Q: How does a small protein grip a surface where oily side chains lie among charged ones? It has to bury the former without stranding the latter away from water or a partner. That is the problem on the ATP-dependent protease subunit HslV from Desulforudis audaxviator.

The target sequence is: MTFKGTTIVAVKRDGAVALAGDGQVGLGNGIIVKRDAVKLRRLYKDRVVAGFAGSVADAFALFERFEGKLEESQGNLRRAAVQLAKDWRTDKYLRRLEALLVVADREAVLLISGGGEVIEPDDGIIAVGSGGAFALAAARALARHTALPAVDIAREALQIASQICVHTNDRITVEQV

The starting minibinder, 71 residues long, is: SLEEKLKEYKALRDHLKEEGYVPEKFEEDFPYWYADLAASNSPEERQYLLDALDFLIGETEKKLAKLRASQ

The predicted pose of the binder on its target:
């Protein structure tokens, strides 16, 4: 199942990193199949937090593979992400998977795509999914104009996105790395 | 270990093929995924999971073969 309506935001600020995600999963126009999905995962002995937009089976395959890369790289997030992106682009099975992965440890937030790219944001903020642009704008404004910690910025950005995006609900999960 | 992980993937795949469900005994093997995998029980979702497991099994077998060849 390729789902729609997932919104994930990741925020790095003042030495802290947090991710937030909403719970809505939809199949298409107007059909909601889940309201309380948890799209955030902890990997590598709870030291990495990851979020995804895609089916659970696709995410399972990608994150099980990613955990292997983390073990091989002794927890080096950037190295593991580059190796996953390479496999994802070239492997017969993986290259058919359509997802965007956001992965983070205590030091970095990265976006990984099936196009073979690993992106580290200049301002420590990434958002993906149907409400991603709304969450990104809110998180950037909050980071620029408030003293809120990363956890609260991530939570509030998703809350704001849920008030704008019909595909983003307010059943928000937040994880600090 | 890679051998233990391969055994876990194969056990889940074989159970899914035979029974069609993800029973509670797999929570220990897949603690971060069990709740979502158990809730994903439509025929389409099951097939996507079977495809993912075949991929993971094949990749784990390749990695094991590489390690044994480097000894």
């Amino acid at each position: 199942m390729t789902f729609k309506g997932t919104t994930i935001v990741a925020v790095k600020r003042d030495g802290a990193v947090a991710l937030a995600g909403d719970g809505q999963v939809g199949l298409g126009n107007g059909i909601i199949v889940k309201r309380d999905a948890v799209k955030l995962r902890r990997l590598y002995k709870d030291r990495v937090v990851a979020g995804f937009a895609g089916s659970v089976a696709d995410a399972f395959a990608l994150f099980e593979r990613f955990e292997g890369k983390l073990e091989e790289s002794q927890g080096n997030l950037r190295r593991a992400a580059v190796q996953l992106a390479k496999d994802w682009r070239t492997d017969k099975y993986l290259r058919r998977l359509e997802a965007l992965l956001v992965v983070a440890d205590r030091e970095a937030v990265l976006l990984i795509s099936g196009g073979g790219e690993v992106i580290e944001p200049d301002d420590g903020i990434i958002a993906v999914g149907s409400g991603g642009a709304f969450a990104l704008a809110a998180a950037r404004a909050l980071a620029r104009h408030t003293a809120l910690p990363a956890v609260d910025i991530a939570r509030e950005a998703l809350q704001i996105a849920s008030q704008i995006c019909v595909h983003t609900n307010d059943r928000i999960t937040v994880e600090q790395v | 270990s890679l051998e233990e992980k391969l055994k876990e993937y194969k056990a889940l795949r074989d159970h899914l093929k035979e029974e069609g469900y993800v029973p509670e005994k797999f929570e220990e093997d897949f603690p971060y995924w069990y709740a979502d995998l158990a809730a994903s029980n439509s025929p389409e979702e099951r097939q996507y999971l079977l495809d993912a497991l075949d991929f993971l099994i094949g990749e784990t077998e390749k990695k094991l073969a590489k390690l044994r060849a480097s000894q």

How do the two meet?

A: Every structure and every effect on binding here is computed rather than measured. In the starting model, binder residues Phe30, Trp33, Leu37, Leu49, Leu53 and Leu56 gather around the target's Phe60, which sits on a helix. Salt bridges reach the target's Arg41, Glu64, Arg65 and Glu72. Each trial is compared with the parent sequence, meaning the best design up to that point.

Q: What does Glu59Phe do in the binder's fourth helix?

A: It is predicted to impair binding severely. The glutamate forms a salt bridge with target Arg65, though it also lies near the like-charged target Asp91. The variant cannot be placed reliably on the target, so there are no new contacts to explain the drop.

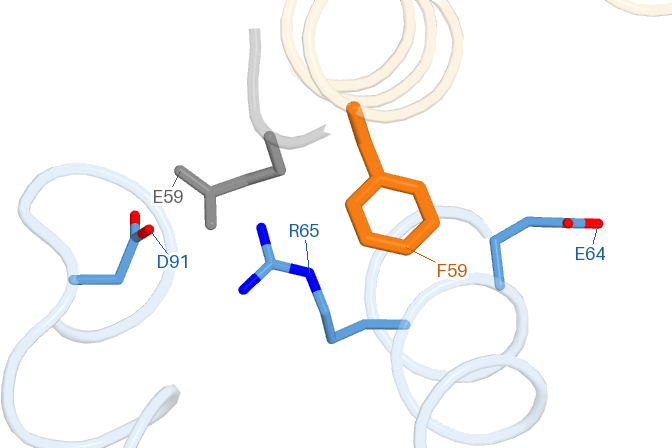
Glu59Phe is shown with target Glu64, Arg65 and Asp91, the old side chain in gray, the new in orange and the target's residues in blue. In every panel, a dashed line is a polar contact in that particular model; only those that persist from model to model count as bonds in the text.

Q: And Phe55Tyr, on the same helix?

A: The modelled interaction gets stronger. The ring still rests against target Arg65, Asp91, Tyr93 and Leu94, and the tyrosine adds a hydrogen bond to Arg65. The likely advantage is a polar link that costs no packing. Nearby, binder Ala52 gains a backbone hydrogen bond to target Tyr93. Tyr55 enters the parent sequence.

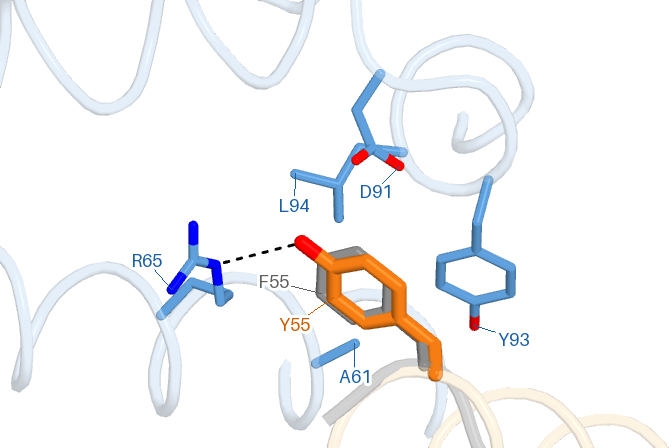
Phe55Tyr is drawn among target Ala61, Arg65, Asp91, Tyr93 and Leu94.

Q: What about replacing that alanine, with Ala52Phe?

A: It comes out far behind in the prediction. The alanine sits close enough for its backbone to bond with target Tyr93, so a bulky ring may have no room. That is only an inference, since the variant yields no dependable bound structure.

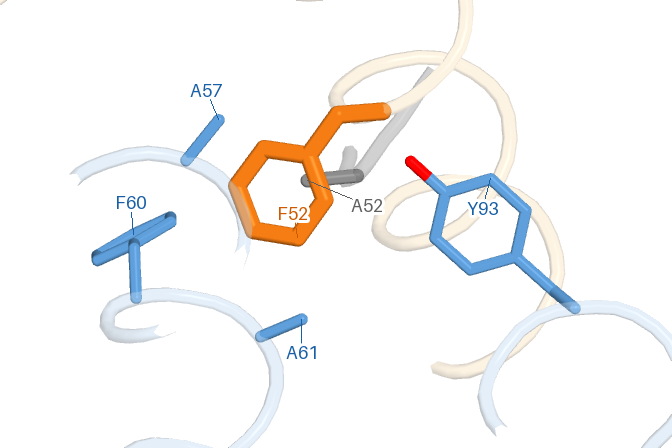
Ala52Phe appears beside target Ala57, Phe60, Ala61 and Tyr93.

Q: How does Leu56Val fare, also in the fourth helix?

A: It is predicted to impair binding. Leucine touches target Phe60, Glu64 and Arg65, whereas the shorter valine no longer reaches Arg65. Some contacts form elsewhere, but others go, including the bond from binder Ala52 to target Tyr93. Lost reach is a plausible cause, and valine is also less comfortable in a helix.

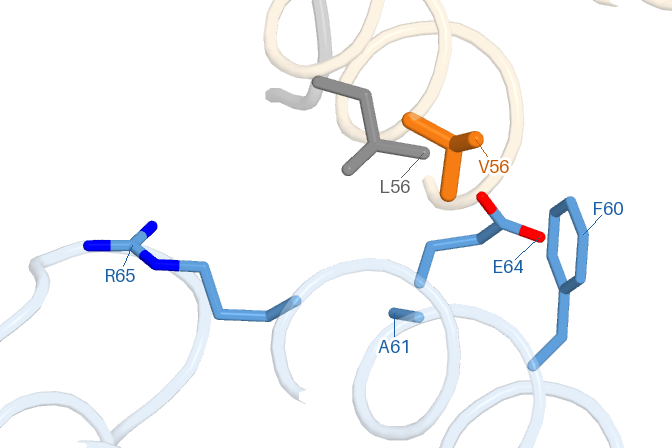
Leu56Val is shown against target Phe60, Ala61, Glu64 and Arg65.

Q: Suppose Trp33Phe, in the third helix, comes with Glu44Asp and Glu45Asp in the fourth?

A: The modelled interaction gets weaker. The tryptophan spans target Arg41, Phe52, Val56, Ala59, Phe60 and Phe63. The smaller ring picks up target Lys39 but gives up Arg41, Ala59 and Phe60. Binder position 44 loses its hydrogen bond to the backbone of target Met1, and position 45 moves from target Phe3 to Thr2. The blame cannot be assigned to one replacement.

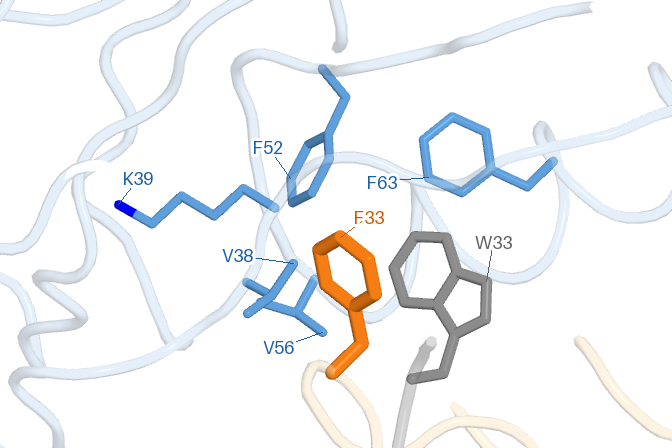
Trp33Phe is shown with target Val38, Lys39, Phe52, Val56 and Phe63, the old binder overlaid on the new pose.

Q: What if Trp33Phe is combined with Tyr9Leu and Tyr55Phe?

A: That variant falls far behind in the prediction. In the binder's first helix, Tyr9 hydrogen-bonds to target Glu64, while leucine there finds no lasting contact. Binder Phe33 touches only target Phe60, and binder Phe55 lacks the hydrogen bond to target Arg65. The whole binder also shifts, bringing its Lys62 near that arginine's positive charge. Any of these changes could contribute.

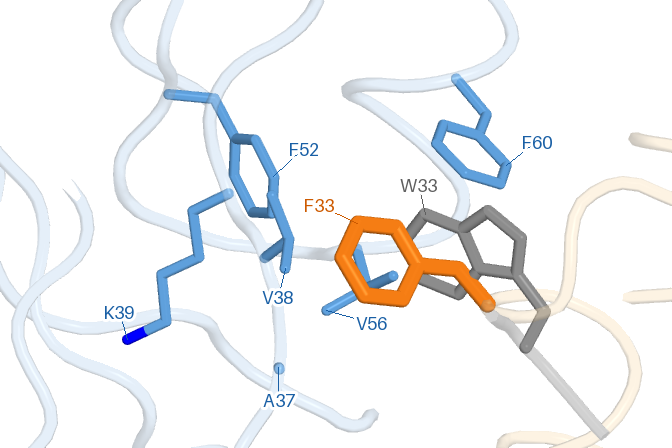
With the old binder laid onto the new pose, Trp33Phe appears beside target Ala37, Val38, Lys39, Phe52, Val56 and Phe60.

Q: And Tyr9Asn by itself?

A: The modelled interaction gets much weaker. Tyrosine both leans on target Glu64 and hydrogen-bonds to it, whereas asparagine holds no steady contact. Asparagine can donate hydrogen bonds too, so the position seems to need the ring's reach and packing as well as a polar tip.

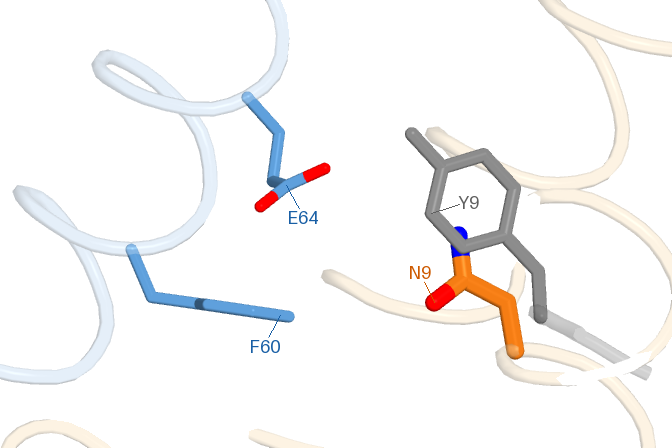
Tyr9Asn is drawn with target Phe60 and Glu64.

Q: What happens with Asp36Pro, in the third helix?

A: It is predicted to improve binding. Proline gives up the aspartate's salt bridges to target Lys34 and Arg41 but stays against target Val56, which binder Leu37 now touches too. A nonpolar ring may suit that valine better, or proline may restrain the local backbone, though the contacts do not settle it. Pro36 joins Tyr55 in the parent sequence.

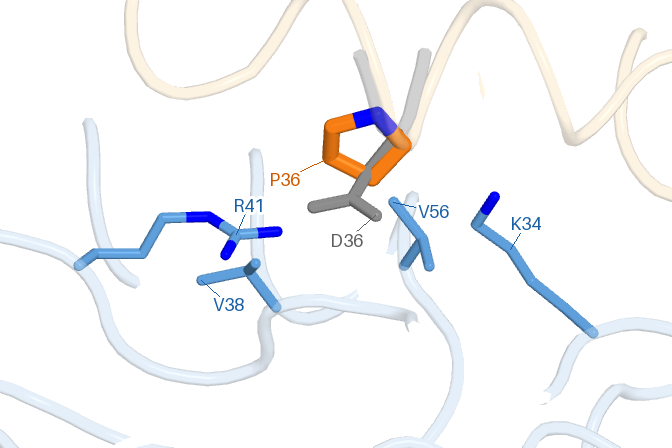
Asp36Pro is shown near target Lys34, Val38, Arg41 and Val56.

Q: How about a trial with Ala35Glu, Asp51Glu and Glu59Phe?

A: Predicted binding is essentially unchanged. Binder Glu35, in the third helix, forms a salt bridge to target Lys34 where alanine has no regular partner. Position 51 only grazes target Tyr93 with either acid. Binder Phe59 lies against target Arg65 without the former salt bridge. The effects may cancel or each be small, and none of these replacements is kept from this trial.

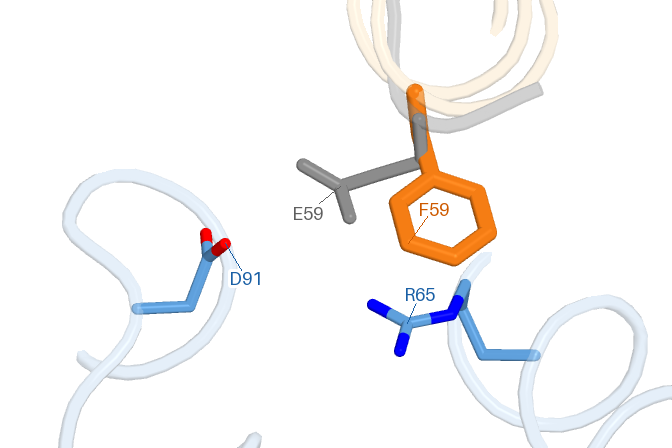
Glu59Phe appears with target Arg65 and Asp91.

Q: What does Leu56Gly do?

A: It is predicted to impair binding greatly. Leucine here covers target Phe60, Ala61, Glu64 and Arg65, while glycine scarcely brushes Phe60 and Glu64. The binder moves, and its Trp33 loses target Arg41 and Ala59. Together with the valine result, this suggests that the position needs bulk, and glycine may also loosen the helix.

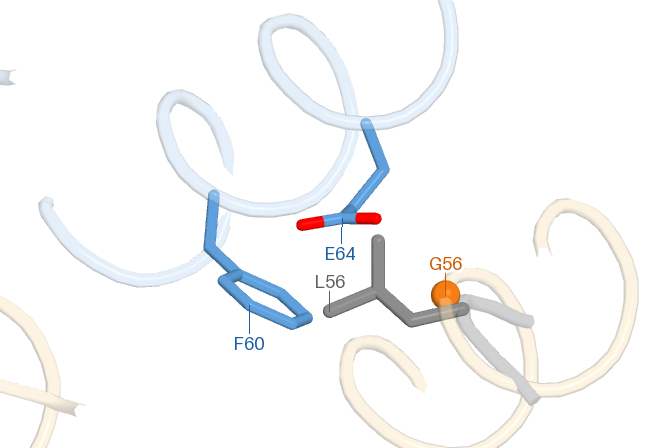
Leu56Gly is shown with target Phe60 and Glu64, the old binder superimposed on the new pose.

Q: And Glu27Lys, Ala35Glu and Tyr48Arg together?

A: They come out ahead in the prediction. In the binder's fourth helix, Tyr48 only skims target Thr2, Ala57 and Tyr93, whereas arginine makes a salt bridge with target Asp58. Binder Glu35 gains just a faint touch on target Lys34, and position 27, in the second helix, has no stable contact either way. The new charge pair is a plausible explanation, but no variant isolates it. All three replacements pass into the parent sequence.

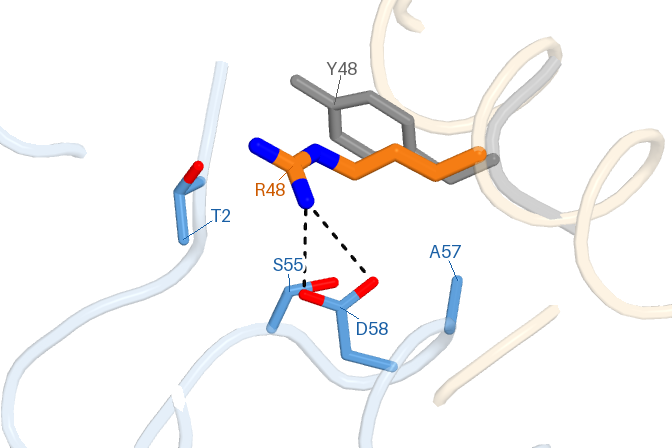
Tyr48Arg is drawn beside target Thr2, Ser55, Ala57 and Asp58.

Q: How does Glu59Phe alone behave in this parent sequence?

A: It comes out about level in the prediction. The salt bridge to target Arg65 gives way to packing on the same residue, and the like-charge approach to target Asp91 disappears, perhaps an even trade. Since the same replacement fares so badly in the starting design, its effect appears to depend on the surrounding sequence. Binder Glu59 stays.

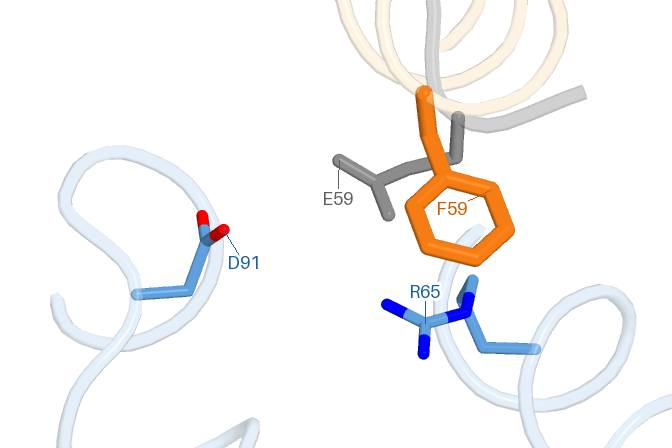
Glu59Phe is shown next to target Arg65 and Asp91.

Q: And Asp51Glu alone, in the fourth helix?

A: The modelled interaction is about as strong as before. The longer acid exchanges packing on target Tyr93 for a salt bridge with target Arg96. Charge pairs must compete with water, which may be why this one brings no net gain. The aspartate is retained.

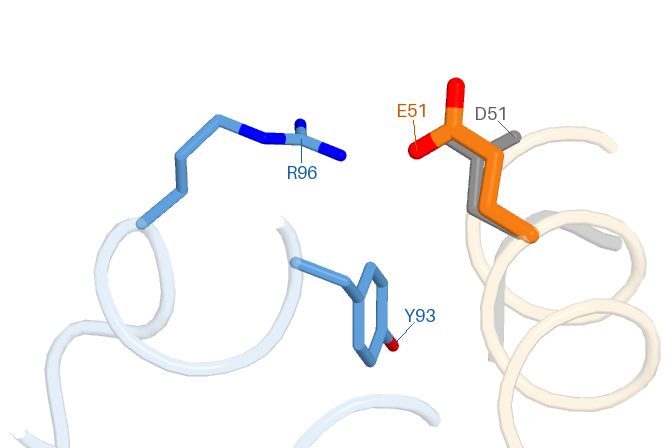
Asp51Glu appears with target Tyr93 and Arg96.

Q: What comes of Ala52Leu?

A: The modelled interaction becomes far weaker. Alanine lightly touches target Ala57, Ala61 and Tyr93. Leucine presses on these and on target Leu97, and makes a backbone hydrogen bond to Tyr93, while binder Leu53 loses target Phe60. The contacts alone do not explain so large a drop, but with Ala52Phe it suggests that bulk here keeps the helix from seating well.

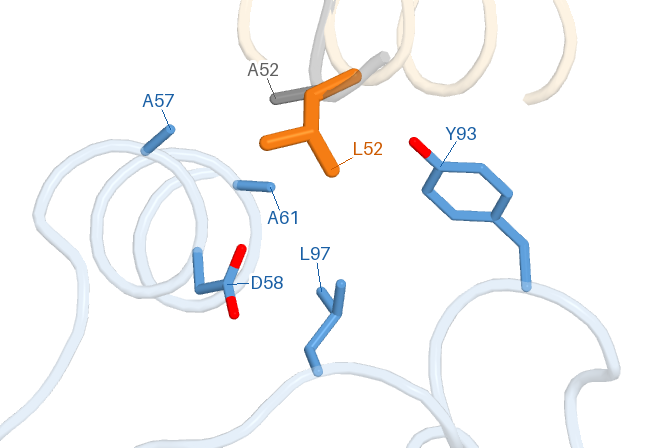
Ala52Leu is drawn among target Ala57, Asp58, Ala61, Tyr93 and Leu97.

Q: What about Leu49Lys, a turn earlier on that helix?

A: It is predicted to leave binding much the same. Leucine's contact with target Phe60 is lost, and lysine hardly reaches target Ala57. Other binder side chains around Phe60 may cover it well enough. The parent sequence keeps its leucine.

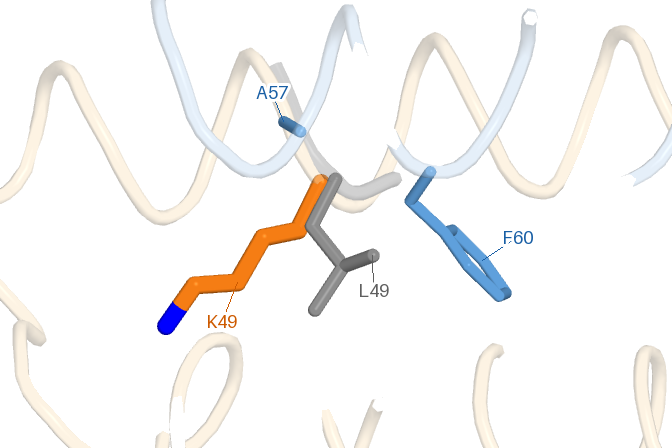
Leu49Lys is shown beside target Ala57 and Phe60.

Q: How does Ser40Trp fare, in the loop before the fourth helix?

A: It comes out neither ahead nor behind in the prediction. Serine and tryptophan both rest on Phe3, in a loop at the target's N-terminus. The much larger side chain finds no additional partner and is not carried forward.

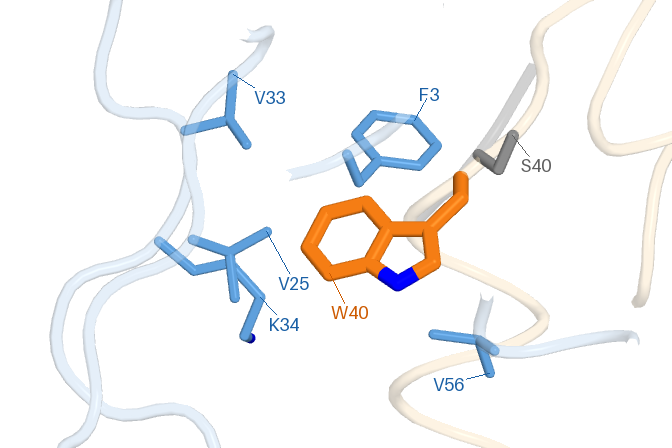
Ser40Trp appears with target Phe3, Val25, Val33, Lys34 and Val56.

Q: And Ser42Met, in the same binder loop?

A: Modelled binding holds about steady. Serine sits against target Met1, which the methionine only brushes. Elsewhere, binder Phe26 meets target Phe60 and binder Phe30 meets target Glu64, with no evident net benefit, so the serine remains.

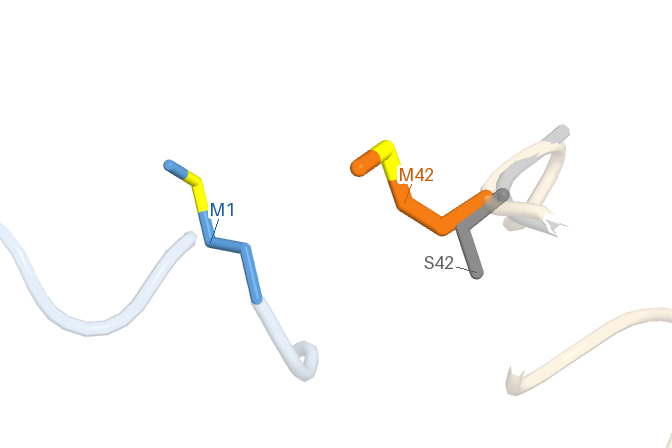
Ser42Met is drawn with target Met1.

Q: Which design ranks highest overall?

A: The one carrying Glu27Lys, Ala35Glu, Asp36Pro, Tyr48Arg and Phe55Tyr. It comes out far ahead of the start in the prediction, and its interface is modelled with confidence.

Its sequence is: SLEEKLKEYKALRDHLKEEGYVPEKFKEDFPYWYEPLAASNSPEERQRLLDALDYLIGETEKKLAKLRASQ

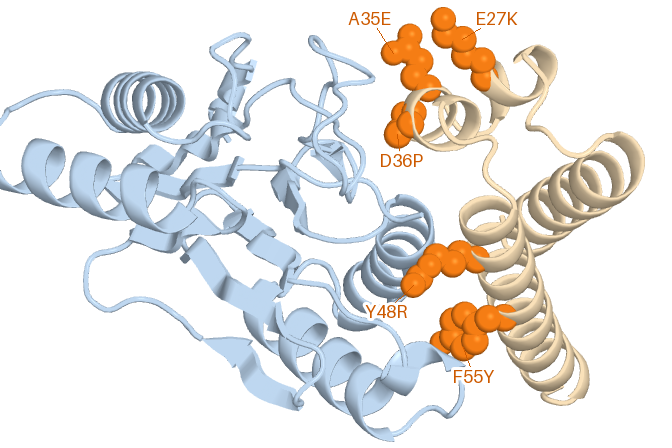
The final complex shows the target in pale blue and the binder in pale orange, with side chains that differ from the start as orange spheres.

Q: So what does this target want from a binder?

A: The predictions favor a nonpolar cover over target Phe60 and Val56, built around a full-sized leucine at binder position 56 and probably tryptophan at 33, although that residue is only ever replaced alongside others. They prefer proline to aspartate at binder position 36. They also favor tyrosines that both pack and hydrogen-bond, binder Tyr9 with target Glu64 and binder Tyr55 with target Arg65. Arginine at binder position 48, facing target Asp58, belongs to a favored combination.

Binder positions 40, 42, 49 and 51 tolerate the replacements tried, while 59 accepts phenylalanine only in some backgrounds. The predictions argue against enlarging binder Ala52, shrinking Leu56 or shortening Tyr9. On this surface they seem to reward a side chain that fits its space more consistently than one that simply adds a contact or a salt bridge.